# Fitting a minibinder to a chitin-binding domain

A tryptophan flanked by lysines is the landmark of this site on a chitin-binding type-2 domain-containing protein from Opisthokonta. The binder is a helical miniprotein of 82 residues. All structures and binding effects here come from prediction, not measurement.

Target sequence: MRSFNLFAVLSYSVLAVAFTCPKEDIMRTKCMGPKDCLYPNPDNCETFIHCEVNADGVSGRPTVKKCPADLLWNDEKKWCDWPRYSTCPPCSAE

Starting binder: SEEAFIEAKRRLDEGASIDEVLDIIERALSPRNARLLRRIRRKISSRRILRKLVEILIHLMEMNMGDDDFYEALERFEREIQ

Computed backbone of the complex, before any changes:
């Protein structure tokens, strides 16, 4: 059966986001602007990734955020948007 | 204020009227965006549509978006609910 001890302290590892926050973006912007340090989640268009700057000032901690109201991520606008404006591609891509 | 959109959602969840919730939202918007909301509020005919608006506004507030982004989002909302 699955590793049930992951529901204790190691639950963070189950909930951990595999995304690595780009250091170049953090160093350049310090995530100061409202559209900084936001990225698509390639696994789920109904979500996006927000990176918070760590104490070292150069690395980030990723968090997956859910889009409200069945909206999909628009990476050009950096917000959750109506599906026809979303940047999430159809499943025809390679 | 940012807490106003959260209050609007709370009032909506508690069963407040569409107009009451929209009044809360309108007071929280800039003058330009409030005028836009007044234009579109007649098209908001159901609590489901209102909930979608409120959730979008909270999203933009939590993202710390600017006044122009709120305006664009409201215009897009109007187009989509026709």
């Amino acid at each position: 059966m699955r590793s049930f001890n992951l529901f204790a302290v190691l639950s963070y590892s189950v909930l951990a986001v595999a995304f690595t926050c780009p250091k170049e973006d953090i160093m350049r912007t310090k995530c100061m602007g409202p559209k900084d340090c936001l990225y698509p989640n390639p696994d789920n268009c109904e979500t996006f990734i927000h990176c918070e700057v760590n104490a070292d000032g150069v690395s980030g901690r990723p968090t997956v955020k859910k889009c409200p109201a069945d909206l999909l991520w628009n990476d050009e606008k950096k917000w959750c948007d109506w599906p026809r404006y979303s940047t999430c591609p159809p499943c025809s891509a390679e | 204020s940012e807490e106003a959109f959260i209050e609007a959602k709370r009032r909506l969840d508690e069963g407040a009227s569409i107009d009451e919730v929209l009044d809360i939202i309108e007071r929280a918007l800039s003058p330009r965006n409030a005028r836009l909301l007044r234009r579109i509020r007649r098209k908001i005919s159901s609590r489901r549509i209102l909930r979608k608006l409120v959730e979008i506004l909270i999203h933009l507030m939590e993202m710390n978006m600017g006044d122009d982004d709120f305006y664009e989002a409201l215009e897009r909302f109007e187009r989509e609910i026709q």

That tryptophan is target W79, which meets binder L60 from helix 4 and binder E72 and D69 from helix 5. A short loop joins these helices. Mutations always refer to the binder.

## 1. A73G and E80R

In helix 5, A73 grazes target W79, while E80 rests against target W82 and forms a salt bridge with target R84. The pair is predicted to be strongly damaging. No reliable pose emerges, so contacts cannot explain it, though glycine may loosen the helix and arginine may repel target R84.

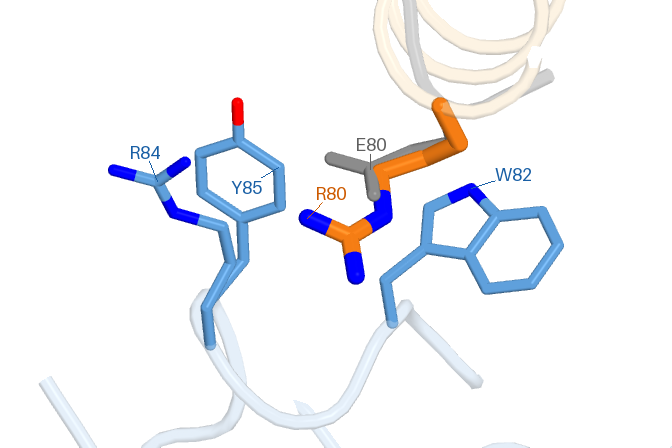
E80R is shown with the old side chain gray, the new one orange, and target W82, R84 and Y85 blue. Throughout, dashed lines are the polar contacts of just the one model drawn; some don't hold up in repeat predictions, and the text doesn't count them.

## 2. N64D, M65R and D69E

In the loop, N64 brushes target P34 and M65 lies against target K35. On helix 5, D69 pairs with that lysine and contacts target W79. This candidate is predicted to be highly advantageous and becomes the running best.

R65 hydrogen-bonds to the backbone of target P34, K77 and K78. D64 stays peripheral, and E69 keeps the tryptophan contact without the salt bridge in this model. Arginine's ability to donate hydrogen bonds to backbone carbonyls plausibly helps, but no mutation is isolated.

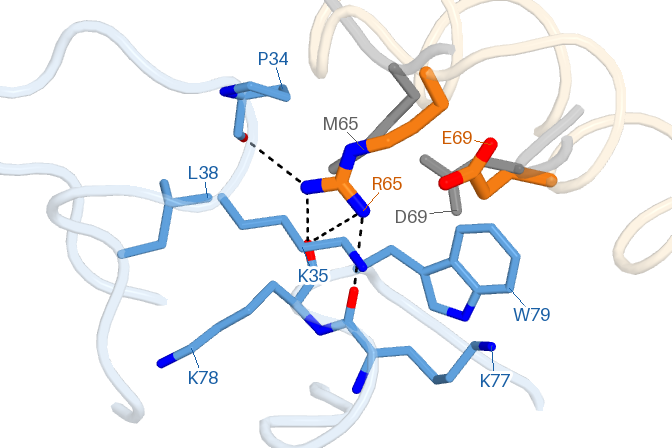
M65R and D69E appear with target P34, K35, K77, K78 and W79.

## 3. M63E, R65L and E72V

Helix 4's M63 sits against target L38, F48 and W73, R65 holds the target backbone, and E72 pairs with target K77. The prediction is severely damaging. E63 hardly reaches the hydrophobic patch, L65 cannot make arginine's hydrogen bonds, and V72 loses the salt bridge. Any of these could contribute.

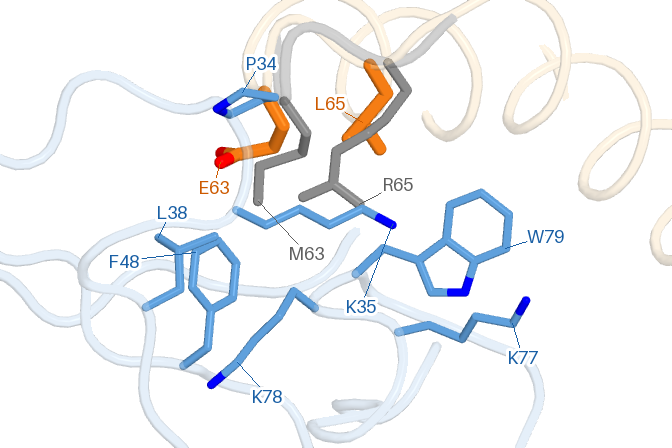
R65L and M63E are drawn near target P34, K35, L38, F48 and W79.

## 4. I56W, A73W and E80W

I56 in helix 4 contacts target L71 and W82, A73 skims target W79, and E80 pairs with target R84. Together, the tryptophans are predicted to be very damaging.

Binder W73 gains contacts with target L71, W79, W82 and the C80 backbone. However, the salt bridge to target R84 disappears and helix 4 loses contacts with target A69, suggesting that the bulk disturbs the fit.

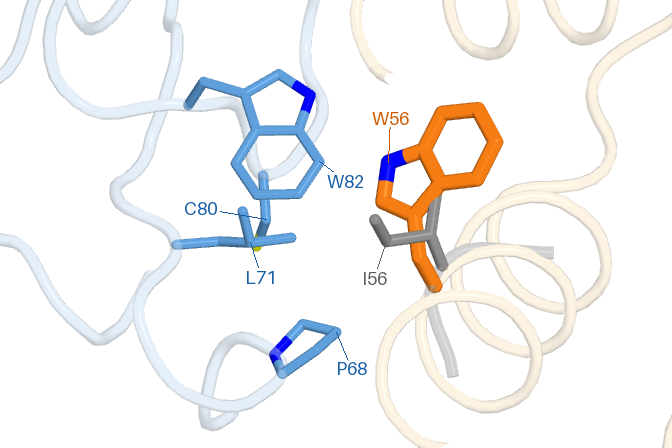
I56W is shown beside target P68, L71, C80 and W82.

## 5. K52G and R76K

Helix 4's K52 hydrogen-bonds to the backbone of target A69, and helix 5's R76 forms a salt bridge with target D81. The combination is predicted to be damaging. K76 preserves the bridge, whereas G52 makes no lasting contact. That loss or glycine's flexibility may be responsible, though lysine may also be an imperfect substitute.

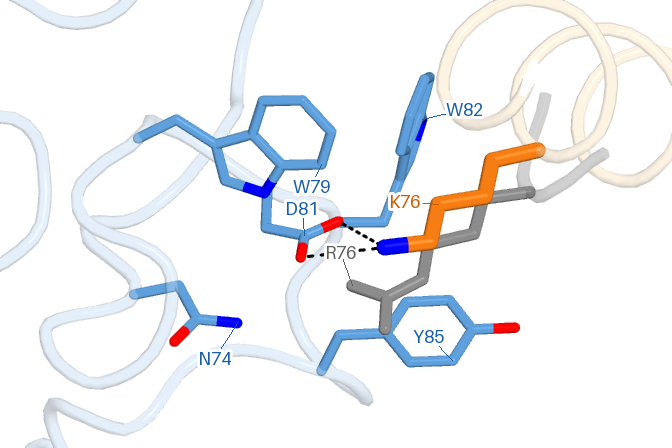
R76K appears among target N74, W79, D81, W82 and Y85.

## 6. E55D and M63L

On helix 4, E55 hydrogen-bonds to the backbone of target A69, and M63 meets target L38, F48 and W73. These mutations are predicted to be advantageous, and both join the running best.

D55 gives up the hydrogen bond and only grazes target P68. L63 contacts target L38 and W79, while binder R65 settles against target P34. Leucine may seat the neighboring loop better, but its effect cannot be separated from that of E55D.

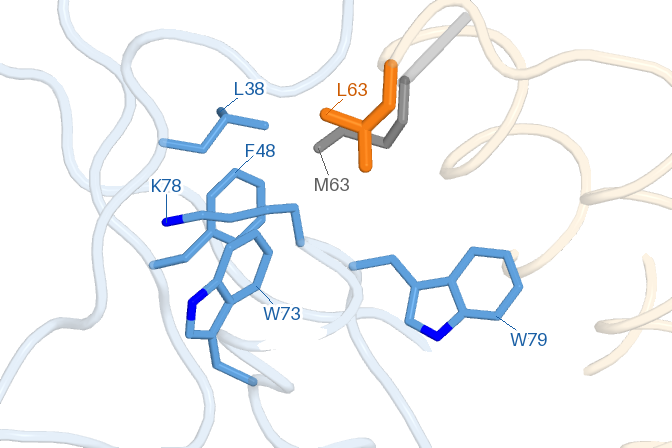
M63L is drawn with target L38, F48, W73, K78 and W79.

## 7. R65Y and R79N

R65 bonds to the backbone of target P34, K77 and K78, while binder R79, on helix 5, scarcely reaches target R84 and Y85. The predicted effect is damaging. Y65 lies against target P34, K35 and W79 but keeps only the backbone bond to K78. Since binder N79 remains marginal, the lost hydrogen bonds seem the likelier cause.

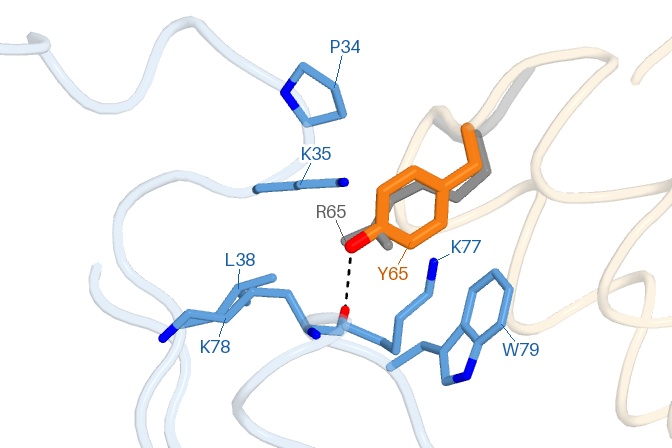
R65Y is shown with target P34, K35, K77, K78 and W79.

## 8. L63Y and E80D

L63 touches target L38 and W79, and E80 bridges to target R84. This pair is predicted to be strongly damaging.

Y63 hydrogen-bonds to target H50 and D80 to target W82, but the salt bridge is gone. Binder H59 and R65 also lose their backbone bonds to target C80 and K77, respectively. Tyrosine may be too large here, and aspartate too short.

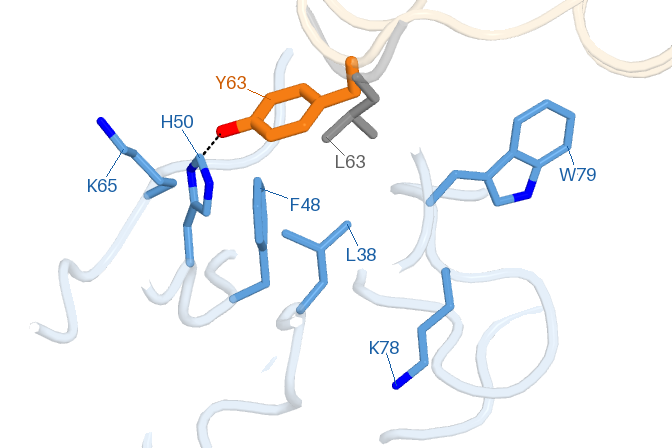
L63Y appears near target L38, F48, H50 and W79.

## 9. L63M and E80L

The same positions change: L63, against target L38 and W79, and E80, against target W82 and R84. The result is predicted to be very damaging. M63 recovers its original hydrophobic contacts, while L80 meets target W82 and Y85 without a salt bridge. Methionine served in an earlier running best, so losing the acid probably accounts for much of the drop.

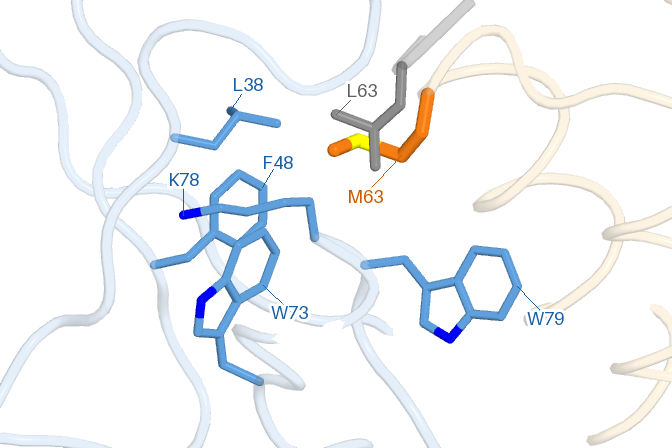
L63M is shown among target L38, F48, W73, K78 and W79.

## 10. R76Y and E80R

R76 and E80 form complementary charge pairs with target D81 and R84. Replacing them this way is predicted to be severely damaging. Y76 hydrogen-bonds to target D81, and R80 lies along target W82 and Y85. These contacts apparently cannot make up for the salt bridges.

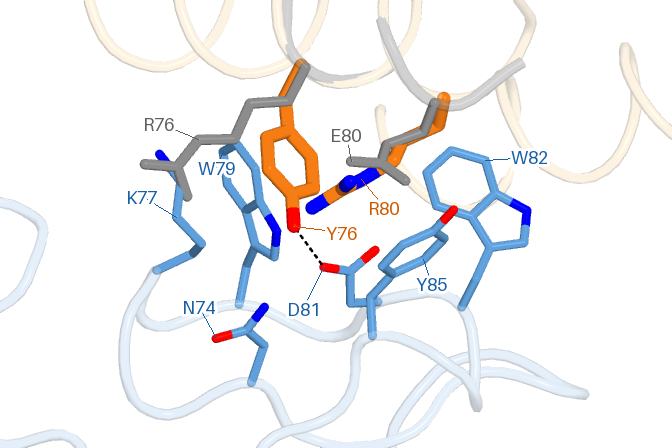
R76Y and E80R appear with target K77, W79, D81, W82 and Y85, with the old binder overlaid on the new pose.

## 11. E69R and E80Q

In the running best, E69 pairs with target K35, as E80 does with target R84. A heavily damaging effect is predicted. R69 puts positive charge near target K35 and K77, and Q80 keeps only the contact with target W82. Repulsion and lost charge pairing likely add up.

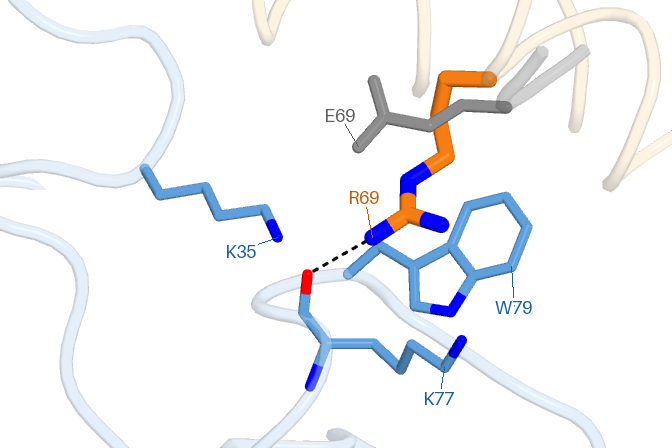
E69R is drawn beside target K35, K77 and W79.

## 12. R65E and R79M

R65 engages the backbone of target P34, K77 and K78, and binder R79 lies at the fringe of target R84 and Y85. The candidate is predicted to be damaging. M79 stays peripheral, while E65 gains a salt bridge to target K35 but loses the backbone bonds. This suggests that hydrogen-bond donors matter more here than matching the lysine's charge.

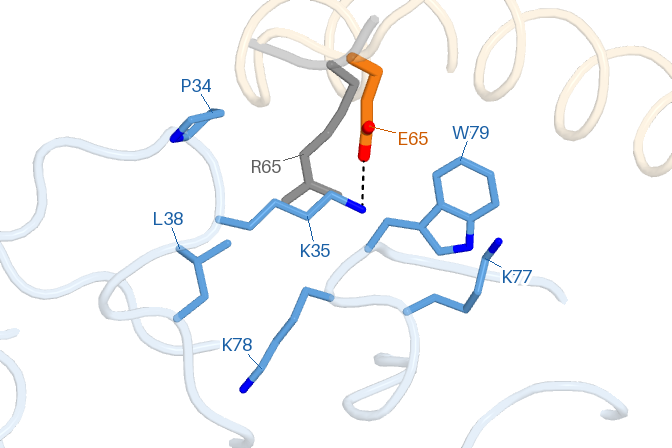
R65E is shown near target P34, K35, K77, K78 and W79.

## 13. R76W and E80M

R76 contacts target D81 and Y85, and E80 contacts target W82 and R84. The swap is predicted to be highly damaging. W76 hydrogen-bonds to target D81 and M80 still touches target R84, but neither is charged, which again points to the missing salt bridges.

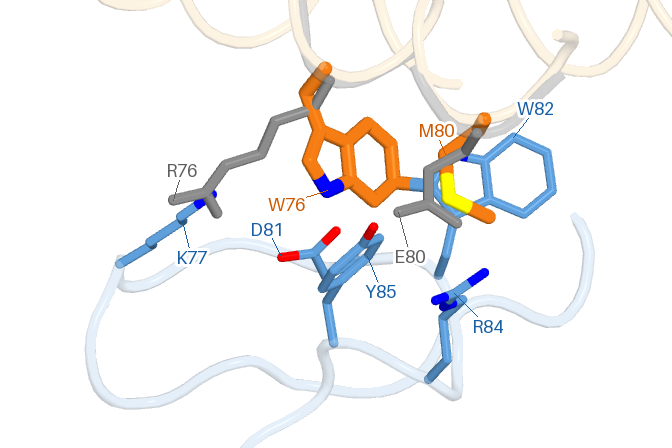
R76W and E80M appear with target K77, D81, W82, R84 and Y85, with the old binder superimposed on the new pose.

## 14. D55Y, R65I and E80M

D55 brushes target P68, R65 bonds to the target backbone, and E80 pairs with target R84. This set is predicted to be strongly damaging. The modelled pose is too uncertain to interpret, although isoleucine and methionine lack the polar groups that the old interactions require.

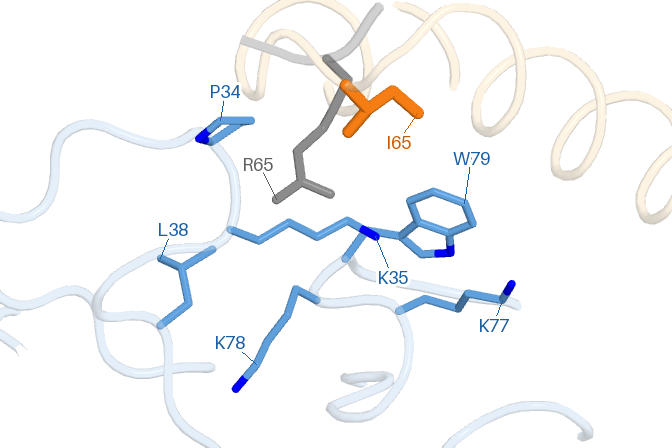
R65I is drawn with target P34, K35, K77, K78 and W79.

## 15. E72K and R76M

E72 and R76 form salt bridges with target K77 and D81, respectively. The mutations are predicted to be damaging. K72 still lies against target W79, and M76 against target W82 and Y85, so the likely cost is the loss of charge pairing.

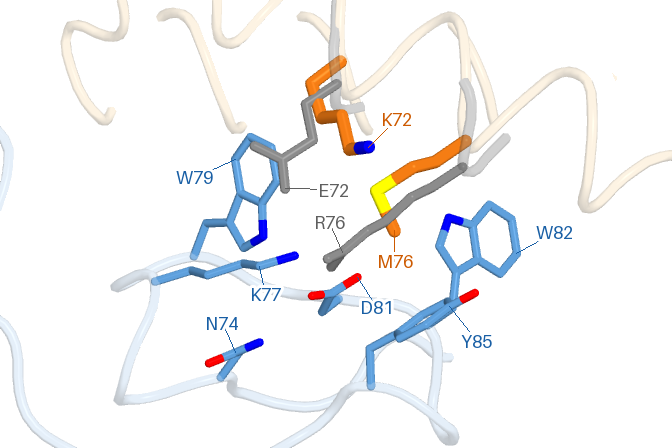
R76M and E72K are shown with target K77, W79, D81, W82 and Y85.

## 16. L63Q and R76D

L63 nestles against target L38 and W79, while R76 pairs with target D81. This combination is predicted to be severely damaging. Q63 trades hydrophobic contact for a backbone bond to target K78, D76 faces the like charge of target D81, and binder R65 loses its bond to target P34. Both mutations probably contribute.

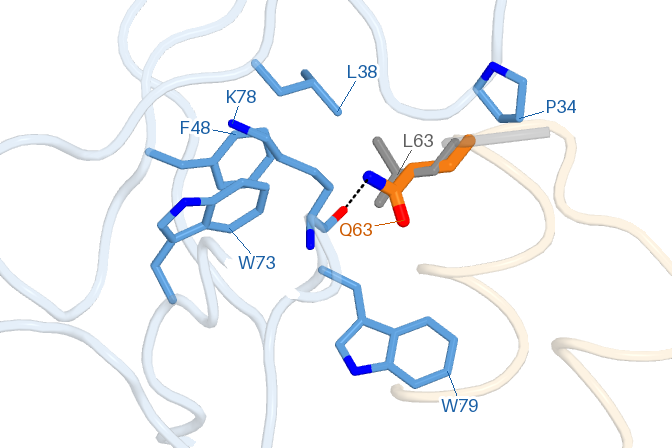
L63Q appears among target P34, L38, F48, K78 and W79.

## What this target wants

The best design is candidate 6, which carries E55D, M63L, N64D, M65R and D69E. It has a confidently modelled interface and is predicted to be far better than the start.

Final binder: SEEAFIEAKRRLDEGASIDEVLDIIERALSPRNARLLRRIRRKISSRRILRKLVDILIHLMELDRGDDEFYEALERFEREIQ

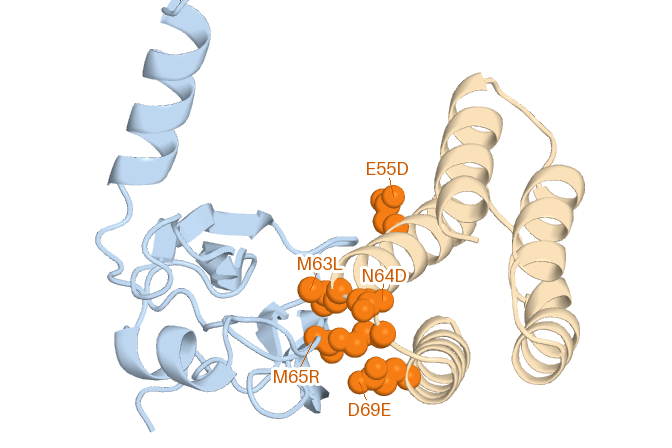
The final complex shows the target in pale blue and the binder in pale orange, with side chains changed from the start as orange spheres.

The predictions favor a hydrophobic center of moderate size on helix 4: binder I56 against target L71, L60 against target W79, and L63 against target L38 and W79. Binder H59 adds a backbone bond to target C80, K52 contacts target A69, and helix 5's F77 covers target W82. Binder H59, L60 and F77 are never varied, so their importance is inferred from contacts alone. At loop position 65, arginine is favored, apparently for its bonds to the target backbone.

Along helix 5, the predictions favor matched charges, with binder E69, E72, R76 and E80 facing target K35, K77, D81 and R84, respectively. Every candidate that replaces E80 is predicted to be strongly damaging, even with aspartate, although each also carries other mutations. The predictions argue against neutralizing or reversing these charges, placing polar residues at position 63, putting glycine in the interface helices, and crowding the interface with large aromatics.